Biochemist: A histidine sits beside two phenylalanines on one helix of our target, the bacterial Fic (filamentation induced by cAMP) protein.

Target sequence: MSVDDINETVNHFKCFDYILENINILDENLIKSLHKILKNNTSDSQKEWFKVGDYKLRANFIGNTKTTSPSNVLKEMKKLLNEYNSKIKITFDDIVDFHYKFEAIHPFQDGNGRVGRLIMFKECLRNDIIPFIIDEEHKLFYYRGLKNYKENKAYLIETCLSAQDKYIKLLNELEIKF

Starting minibinder, 73 residues: MSWLEQAIARMRSLKDEYLELREQEEAAQASGEDKSAEIERLEEQKMAAAKEFLALTSIFFKEILGGGSLLDN

Predicted structure:
């Protein structure tokens, strides 16, 4: 296991603790803190242009698709959070929709996927929804779902539901009843 | 106990087990004695705990980066 792998495992533990300590909050400070914790002491944290825990300074892409420009990230993140936090009851679909919009903004220079998926996990727990993990089996379908979300939300939602089915099987294997 | 309480307790237990085993492994490595068999056993147990924790909580796979993602199609 490399130094980066060890640090990322420990950072994941810290993110887990931080999520539980702040389960009822979803705001900019929490999102930036998750990024800061997750990337602490990694190879990326040593790069001058990589702002750990702060929004990106350079344009970035999801594949060949340009995301929100650095100058507009703050505005778009505030808009996204205001819309999400105005909802009375958060559903599975709302969590997936937030994830898509977060990734479309792509607010950090790197680490957006991990932070975004960590937020999905957190918000599932917050809302008593069985969570899901996007693993290697679901990876290509997940990216297809993100790419085509505007035209057909079902691709991403069905991929997340499939991942949730796998998570349910894991809970059953661990004898955790729901 | 709810499924959520049970799942969180399991996740916490696995995290605590990993950290405890890591501490024991570091102590064995620092002892100056040949504890290679004990260190190997501790490493296996530590990694098993990490594997289960990550199965329940994992966000690991590569980030989407500009200009290079195979999955943007």
């Amino acid at each position: 296991m490399s130094v980066d792998d060890i640090n990322e495992t420990v950072n994941h533990f810290k993110c887990f603790d931080y999520i539980l300590e702040n389960i009822n909050i979803l705001d900019e400070n929490l999102i930036k803190s998750l990024h800061k914790i997750l990337k602490n002491n990694t190879s990326d944290s040593q790069k001058e242009w990589f702002k750990v825990g702060d929004y990106k300074l350079r344009a970035n892409f999801i594949g060949n698709t340009k995301t929100t420009s650095p100058s507009n990230v703050l505005k778009e993140m505030k808009k996204l959070l205001n819309e999400y936090n105005s909802k009375i009851k958060i559903t599975f679909d709302d969590i997936v929709d937030f994830h898509y919009k977060f990734e479309a903004i792509h607010p950090f220079q790197d680490g957006n996927g991990r932070v975004g998926r960590l937020i999905m996990f957190k918000e599932c727990l917050r809302n008593d929804i069985i969570p899901f993990i996007i693993d290697e089996e679901h990876k290509l379908f997940y990216y297809r779902g993100l790419k085509n979300y505007k035209e057909n939300k079902a691709y991403l939602i069905e991929t997340c539901l499939s991942a949730q089915d796998k998570y349910i099987k894991l809970l059953n294997e661990l004898e955790i009843k729901f | 106990m709810s499924w959520l309480e049970q799942a969180i307790a399991r996740m916490r237990s696995l995290k605590d087990e990993y950290l405890e085993l890591r501490e024991q492994e570091e102590a064995a490595q620092a002892s100056g004695e040949d504890k290679s068999a004990e260190i190997e056993r501790l490493e296996e147990q530590k990694m098993a705990a990490a594997k289960e924790f990550l199965a329940l909580t994992s966000i690991f796979f590569k980030e989407i980066l500009g200009g290079g993602s195979l999955l943007d199609n």

Structural biologist: That is the target's His12, with Phe13 and Phe16, and the binder lays two helices against them. All structures and binding outcomes here are computed, not measured.

Biochemist: The binder's Phe53 touches all three, while its Ile64 has no steady contact. Would Phe53 to Leu with Ile64 to Leu make the binder better?

Structural biologist: Probably not; it looks far worse in the prediction, with no reliable pose. Losing the aromatic ring may leave that patch poorly covered, but either mutation could be responsible.

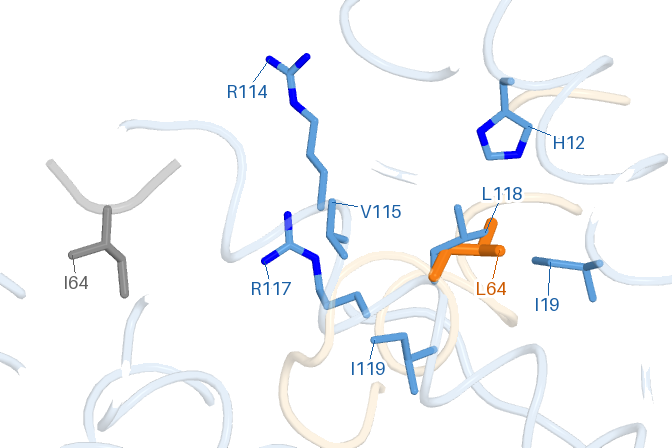
Ile64 to Leu, overlaid on the earlier pose near target His12, Arg114 and Leu118, with the old side chain gray, the new one orange and target residues blue. These views use one predicted model apiece and draw its polar contacts as dashes; the text follows the consensus of the predictions, so the two can differ.

Biochemist: How would you categorise Met11 to Leu with Leu65 to Met? Met11 rests on target Phe16 and Phe121, and Leu65 has no consistent partner.

Structural biologist: Predicted to be affinity-reducing. The complex cannot be placed with confidence. Perhaps flexible methionine fits against those rings better than branched leucine.

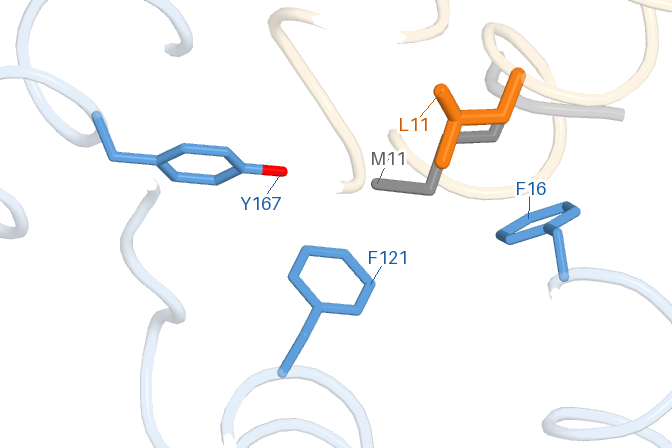
Met11 to Leu, with target Phe16, Phe121 and Tyr167.

Biochemist: Is Tyr18 to Phe with Gly67 to Ser likely to strengthen binding? Tyr18 lies against target Phe13, while Gly67 makes no lasting contact.

Structural biologist: No, the prediction is neutral. Phe18 keeps target Phe13 and adds Thr9, suggesting the hydroxyl is dispensable. Ser67 stays free, and the binder loses some contact with target Arg117 and Leu118.

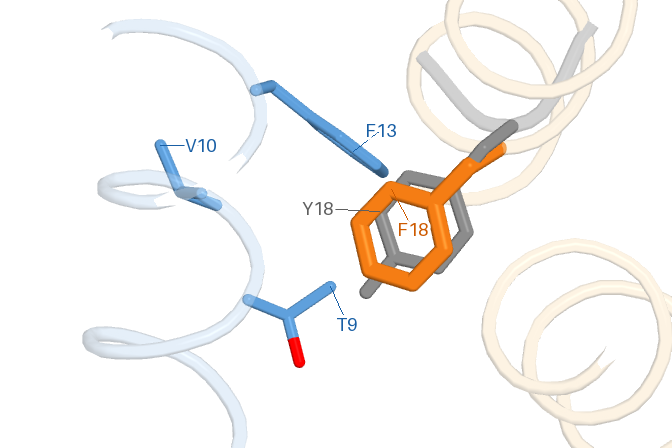
Tyr18 to Phe, with target Thr9, Val10 and Phe13.

Biochemist: The binder's Glu63 forms a salt bridge with target Arg114, and its Ile64 is unengaged. Does Glu63 to Tyr with Ile64 to Thr make a better binder?

Structural biologist: No, it is predicted to be about the same. Tyr63 only grazes target Lys139, and Thr64 finds no partner, so the salt bridge seems expendable.

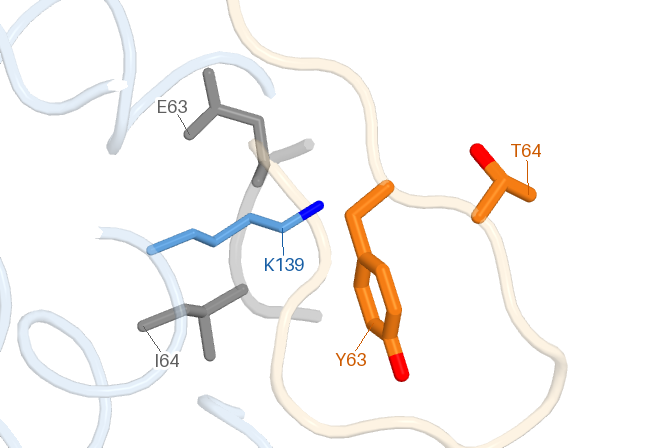
Glu63 to Tyr and Ile64 to Thr near target Lys139, with the old binder overlaid on the new pose.

Biochemist: How do Arg12 to Asn and Thr57 to Leu change affinity? Arg12 leans on target Phe16; Thr57 hydrogen-bonds to target His12 and nestles against Phe16 and Phe121.

Structural biologist: They are expected to lower it sharply, and no dependable pose emerges. Leucine is larger than threonine and lacks its hydroxyl, which could spoil a snug, partly polar fit, though this pair doesn't isolate it.

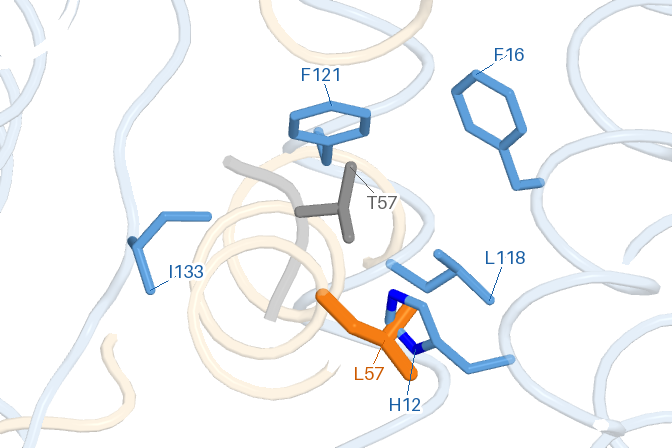
Thr57 to Leu, overlaid on the earlier pose near target His12, Phe16 and Phe121.

Biochemist: Is Tyr18 to Trp with Leu65 to Met likely to hurt the interaction? Of the two, only Tyr18 has a steady partner, target Phe13.

Structural biologist: No, the modelled interaction stays about the same. Trp18 spans target Thr9, Val10 and Phe13, while the binder's Phe61 loses several contacts. Met65 is tolerated here, which points suspicion at Leu11 in the earlier pair.

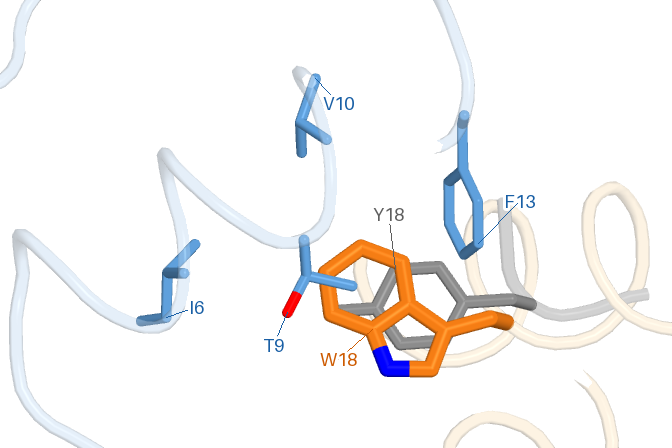
Tyr18 to Trp, with target Ile6, Thr9, Val10 and Phe13.

Biochemist: Would Leu4 to Gln with Arg12 to Asn improve the binder? Leu4 touches target Leu125, and Arg12 target Phe16.

Structural biologist: Probably, yes. It is predicted to bind better and becomes the current lead, carrying both mutations forward. Gln4 hydrogen-bonds to target Asp128 and the Leu125 backbone, which a leucine side chain cannot do. Asn12 just brushes target Phe16 and Asp17. The new bonds are a plausible cause, though neither mutation appears alone.

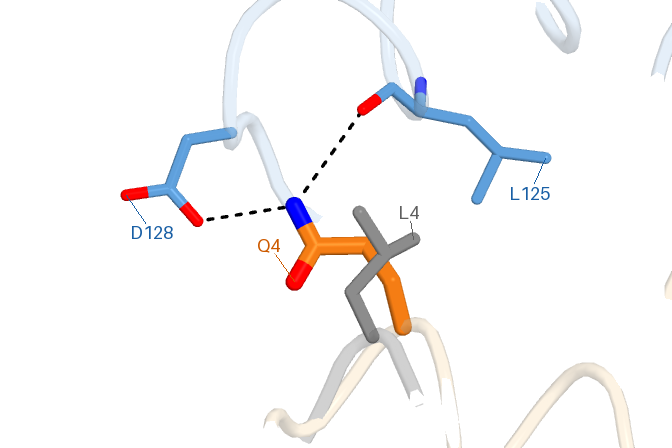
Leu4 to Gln, with target Leu125 and Asp128.

Biochemist: Categorise Met11 to Gln with Ser58 to Gly. Met11 sits on target Phe16 and Phe121; Ser58 lightly touches target Arg117, Phe121, Ile133 and their neighbours.

Structural biologist: Affinity-reducing, by prediction. Gln11 keeps target Phe16 but loses Phe121, as does the binder's Thr57, and Gly58 makes only faint contact. A polar amide may suit those rings poorly, and glycine may loosen the loop.

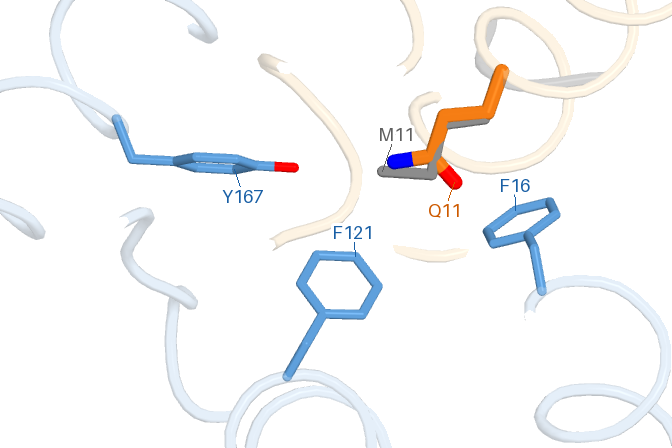
Met11 to Gln, with target Phe16, Phe121 and Tyr167.

Biochemist: Is Asn12 to Tyr with Leu56 to Phe likely to strengthen binding? Asn12 skims target Phe16 and Asp17. Leu56 meets target Leu170 and Leu174, and its backbone hydrogen-bonds to target Tyr167.

Structural biologist: No, it is predicted to weaken it greatly. Yet Phe56 keeps those partners, and Tyr12 contacts target Phe16 and Leu20 and bonds to Asp17. The binder's Gln4 loses its bond to target Leu125, but the contacts don't explain so large a drop.

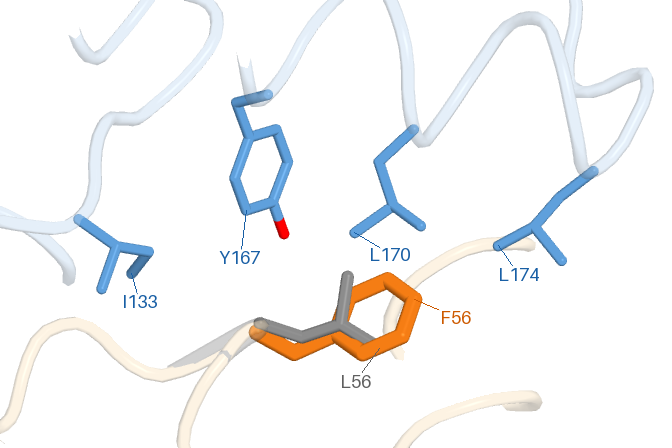
Leu56 to Phe, with target Tyr167, Leu170 and Leu174.

Biochemist: Does Leu56 to Ile alone, against those same two target leucines, make a better binder?

Structural biologist: No, a worse one in the prediction. Ile56 keeps the backbone bond and target Leu174 but loses Leu170. Branching nearer the backbone probably gives the wrong shape to reach both, although the size is unchanged.

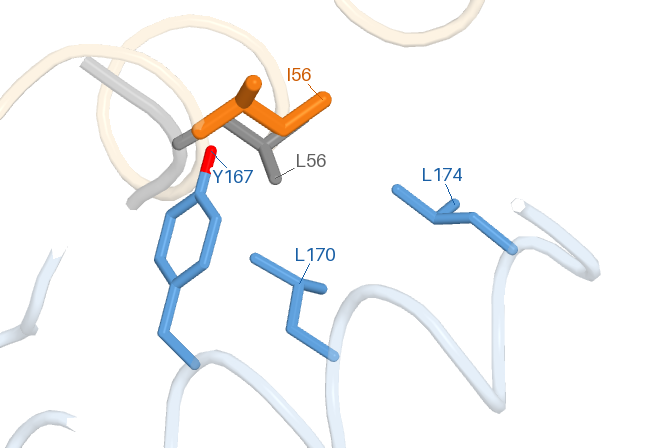
Leu56 to Ile, with target Tyr167, Leu170 and Leu174.

Biochemist: How does Ser58 to Trp change affinity? The serine makes only glancing contacts around target Phe121 and Ile133.

Structural biologist: It lowers predicted affinity a great deal. Trp58 presses on target Met120, Phe121, Phe132 and Ile133, but the binder shifts and its Gln4 loses the bond to target Leu125. The bulky ring seems to make room by displacing the binder.

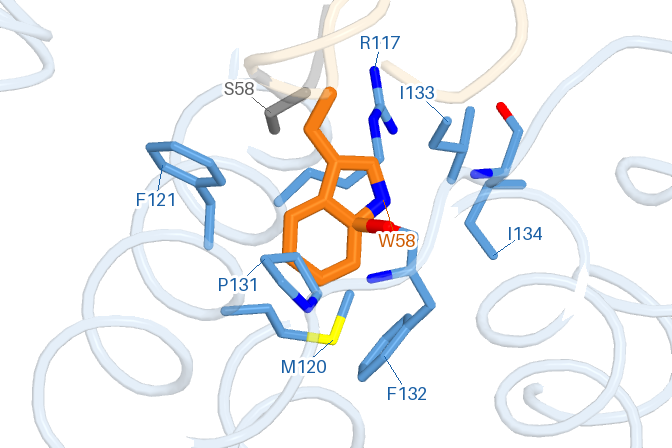
Ser58 to Trp, with target Met120, Phe121, Phe132 and Ile133.

Biochemist: Is Glu43 to Lys with Ile59 to Tyr likely to hurt? Glu43 hardly reaches target Met1, while Ile59 lies against target His12 and Leu118.

Structural biologist: Yes, it is expected to hurt. Lys43 has no stable partner, and Tyr59 moves to target Ile134, Asp135 and Glu136, hydrogen-bonding to the last. The pose shifts too, perhaps because tyrosine cannot fit where isoleucine does.

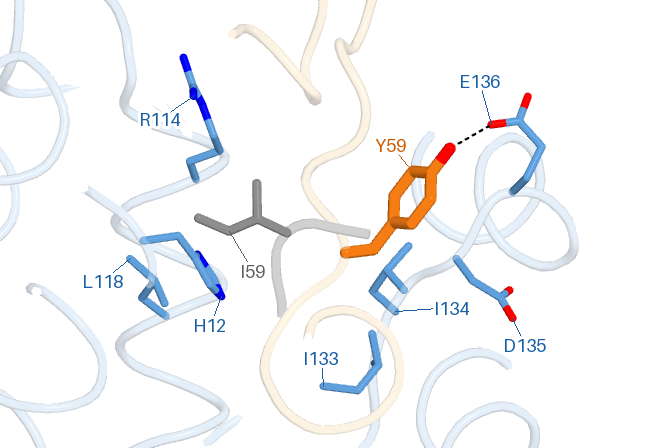
Ile59 to Tyr, with target His12, Leu118, Ile134, Asp135 and Glu136.

Biochemist: Would Gln4 to Val with Leu71 to Phe make the binder better? Gln4 bonds to target Leu125 and Asp128; Leu71 touches target Tyr142, Tyr143 and Leu146.

Structural biologist: Probably not; the prediction looks worse. Val4 loses both hydrogen bonds, while Phe71 keeps target Leu146 and reaches toward Ile62 and His106. The ring's new contacts may fail to repay the lost bonds, or be unfavourable themselves.

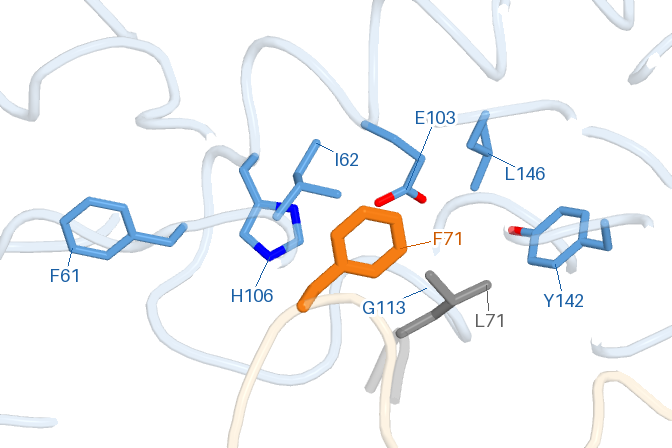
Leu71 to Phe, with target Ile62, Glu103, His106 and Leu146.

Biochemist: Categorise Phe60 to Asp. In the current lead, this loop residue has no steady target contact.

Structural biologist: Predicted to be strongly affinity-enhancing, so this variant becomes the current lead. Asp60 lies against target Asp135 and near Glu136. Like charges should repel, so these contacts don't explain the gain. Replacing an idle hydrophobic ring with a small polar group may favour a better loop shape.

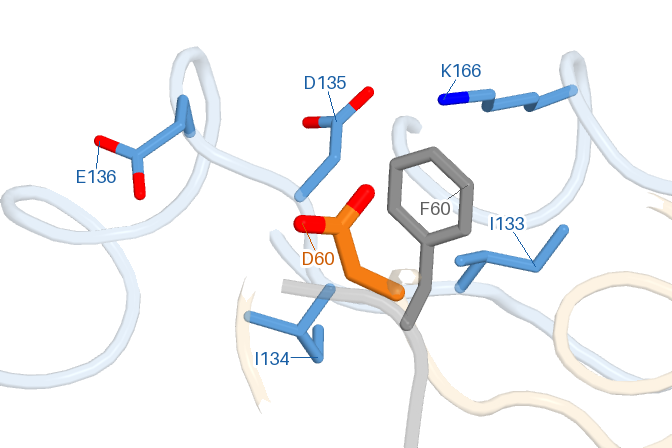
Phe60 to Asp, with target Asp135, Glu136 and Lys166.

Biochemist: Is Trp3 to Ile with Lys15 to Trp likely to strengthen binding? Trp3 covers target Leu125, Ile129, Ile130, Pro131 and Phe178 and bonds to Asp128. Lys15 crosses target Phe13 and forms a salt bridge with Asp17.

Structural biologist: No, predicted binding is far weaker, without a trustworthy pose. Isoleucine lacks the indole's breadth and hydrogen-bond donor, and tryptophan lacks lysine's charge. Either loss could matter.

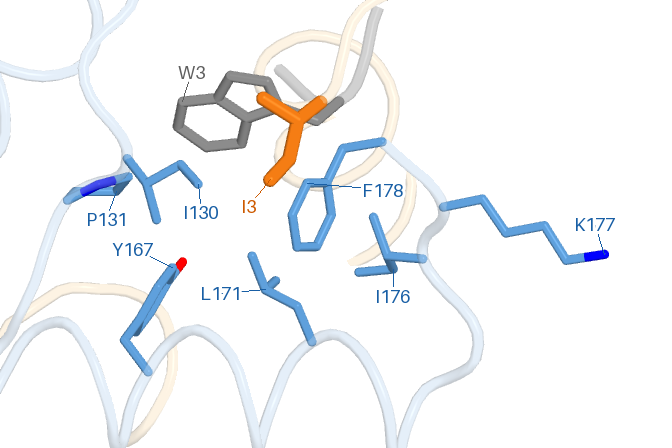
Trp3 to Ile, with target Ile130, Pro131 and Phe178.

Biochemist: Does Lys46 to Met with Leu65 to Tyr make a better binder? Lys46 only grazes target Met1, and Leu65 target Asp5.

Structural biologist: Yes, it is predicted to, and both join the current lead. Met46 settles against target Met1 and Ile6, while Tyr65 contacts target Met1 and Asp5 and hydrogen-bonds to Thr9. Together they seem to cover the target's N-terminal end more fully.

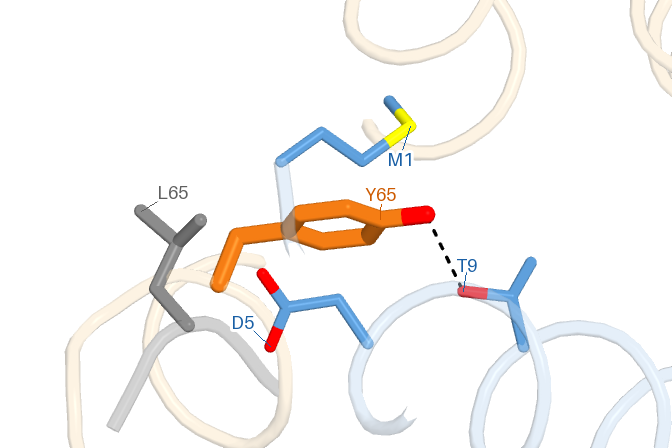
Leu65 to Tyr, with target Met1, Asp5 and Thr9.

Biochemist: How do Glu52 to Arg and Leu56 to Ser change affinity? Glu52 brushes target Leu174, and Leu56 still meets target Leu170 and Leu174.

Structural biologist: They are predicted to lower it steeply. Arg52 has no lasting contact. Ser56 keeps the backbone bond to target Tyr167 but loses both leucines, and the binder's Thr57 leaves target Phe16 and Phe121. Lost hydrophobic packing is a likely contributor.

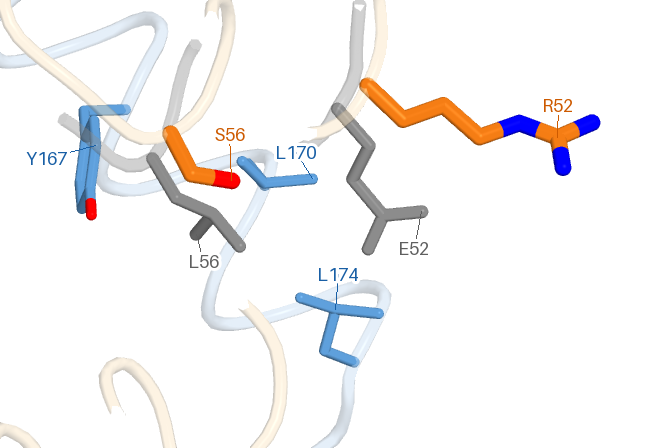
Leu56 to Ser and Glu52 to Arg, with target Tyr167, Leu170 and Leu174.

Biochemist: Which design comes out best overall?

Structural biologist: The one carrying Leu4 to Gln, Arg12 to Asn, Lys46 to Met, Phe60 to Asp and Leu65 to Tyr. It is predicted to bind far better than the start, with a confidently modelled interface.

Final sequence: MSWQEQAIARMNSLKDEYLELREQEEAAQASGEDKSAEIERLEEQMMAAAKEFLALTSIDFKEIYGGGSLLDN

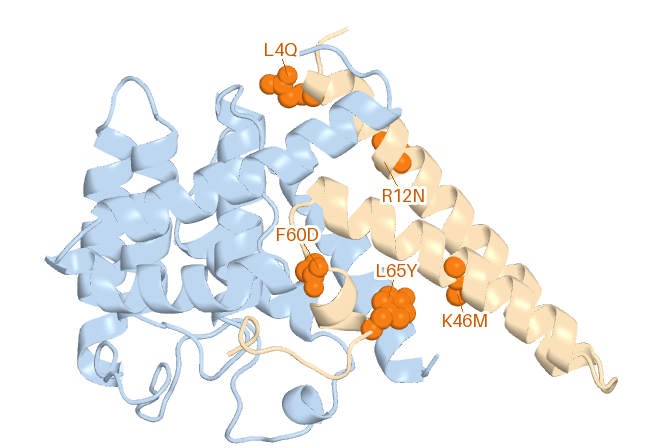
The whole final complex, with the target pale blue, the binder pale orange and side chains that differ from the start as orange spheres.

Biochemist: So what does this target want from a binder?

Structural biologist: The predictions favour keeping the binder's Met11, Phe53 and Thr57 on the aromatic patch of target His12, Phe13, Phe16 and Phe121. Binder position 56 prefers leucine, even over isoleucine. They also favour retaining the binder's broad Trp3 and charged Lys15, though the evidence for most of these comes from paired mutations.

Around that core, they favour a hydrogen-bonding glutamine at binder position 4, aspartate over phenylalanine at 60, and methionine at 46 with tyrosine at 65. Position 18 accepts phenylalanine, tyrosine or tryptophan. They argue against polar replacements in the hydrophobic core, and against large rings at 58 or 59, where new contacts come with a displaced binder.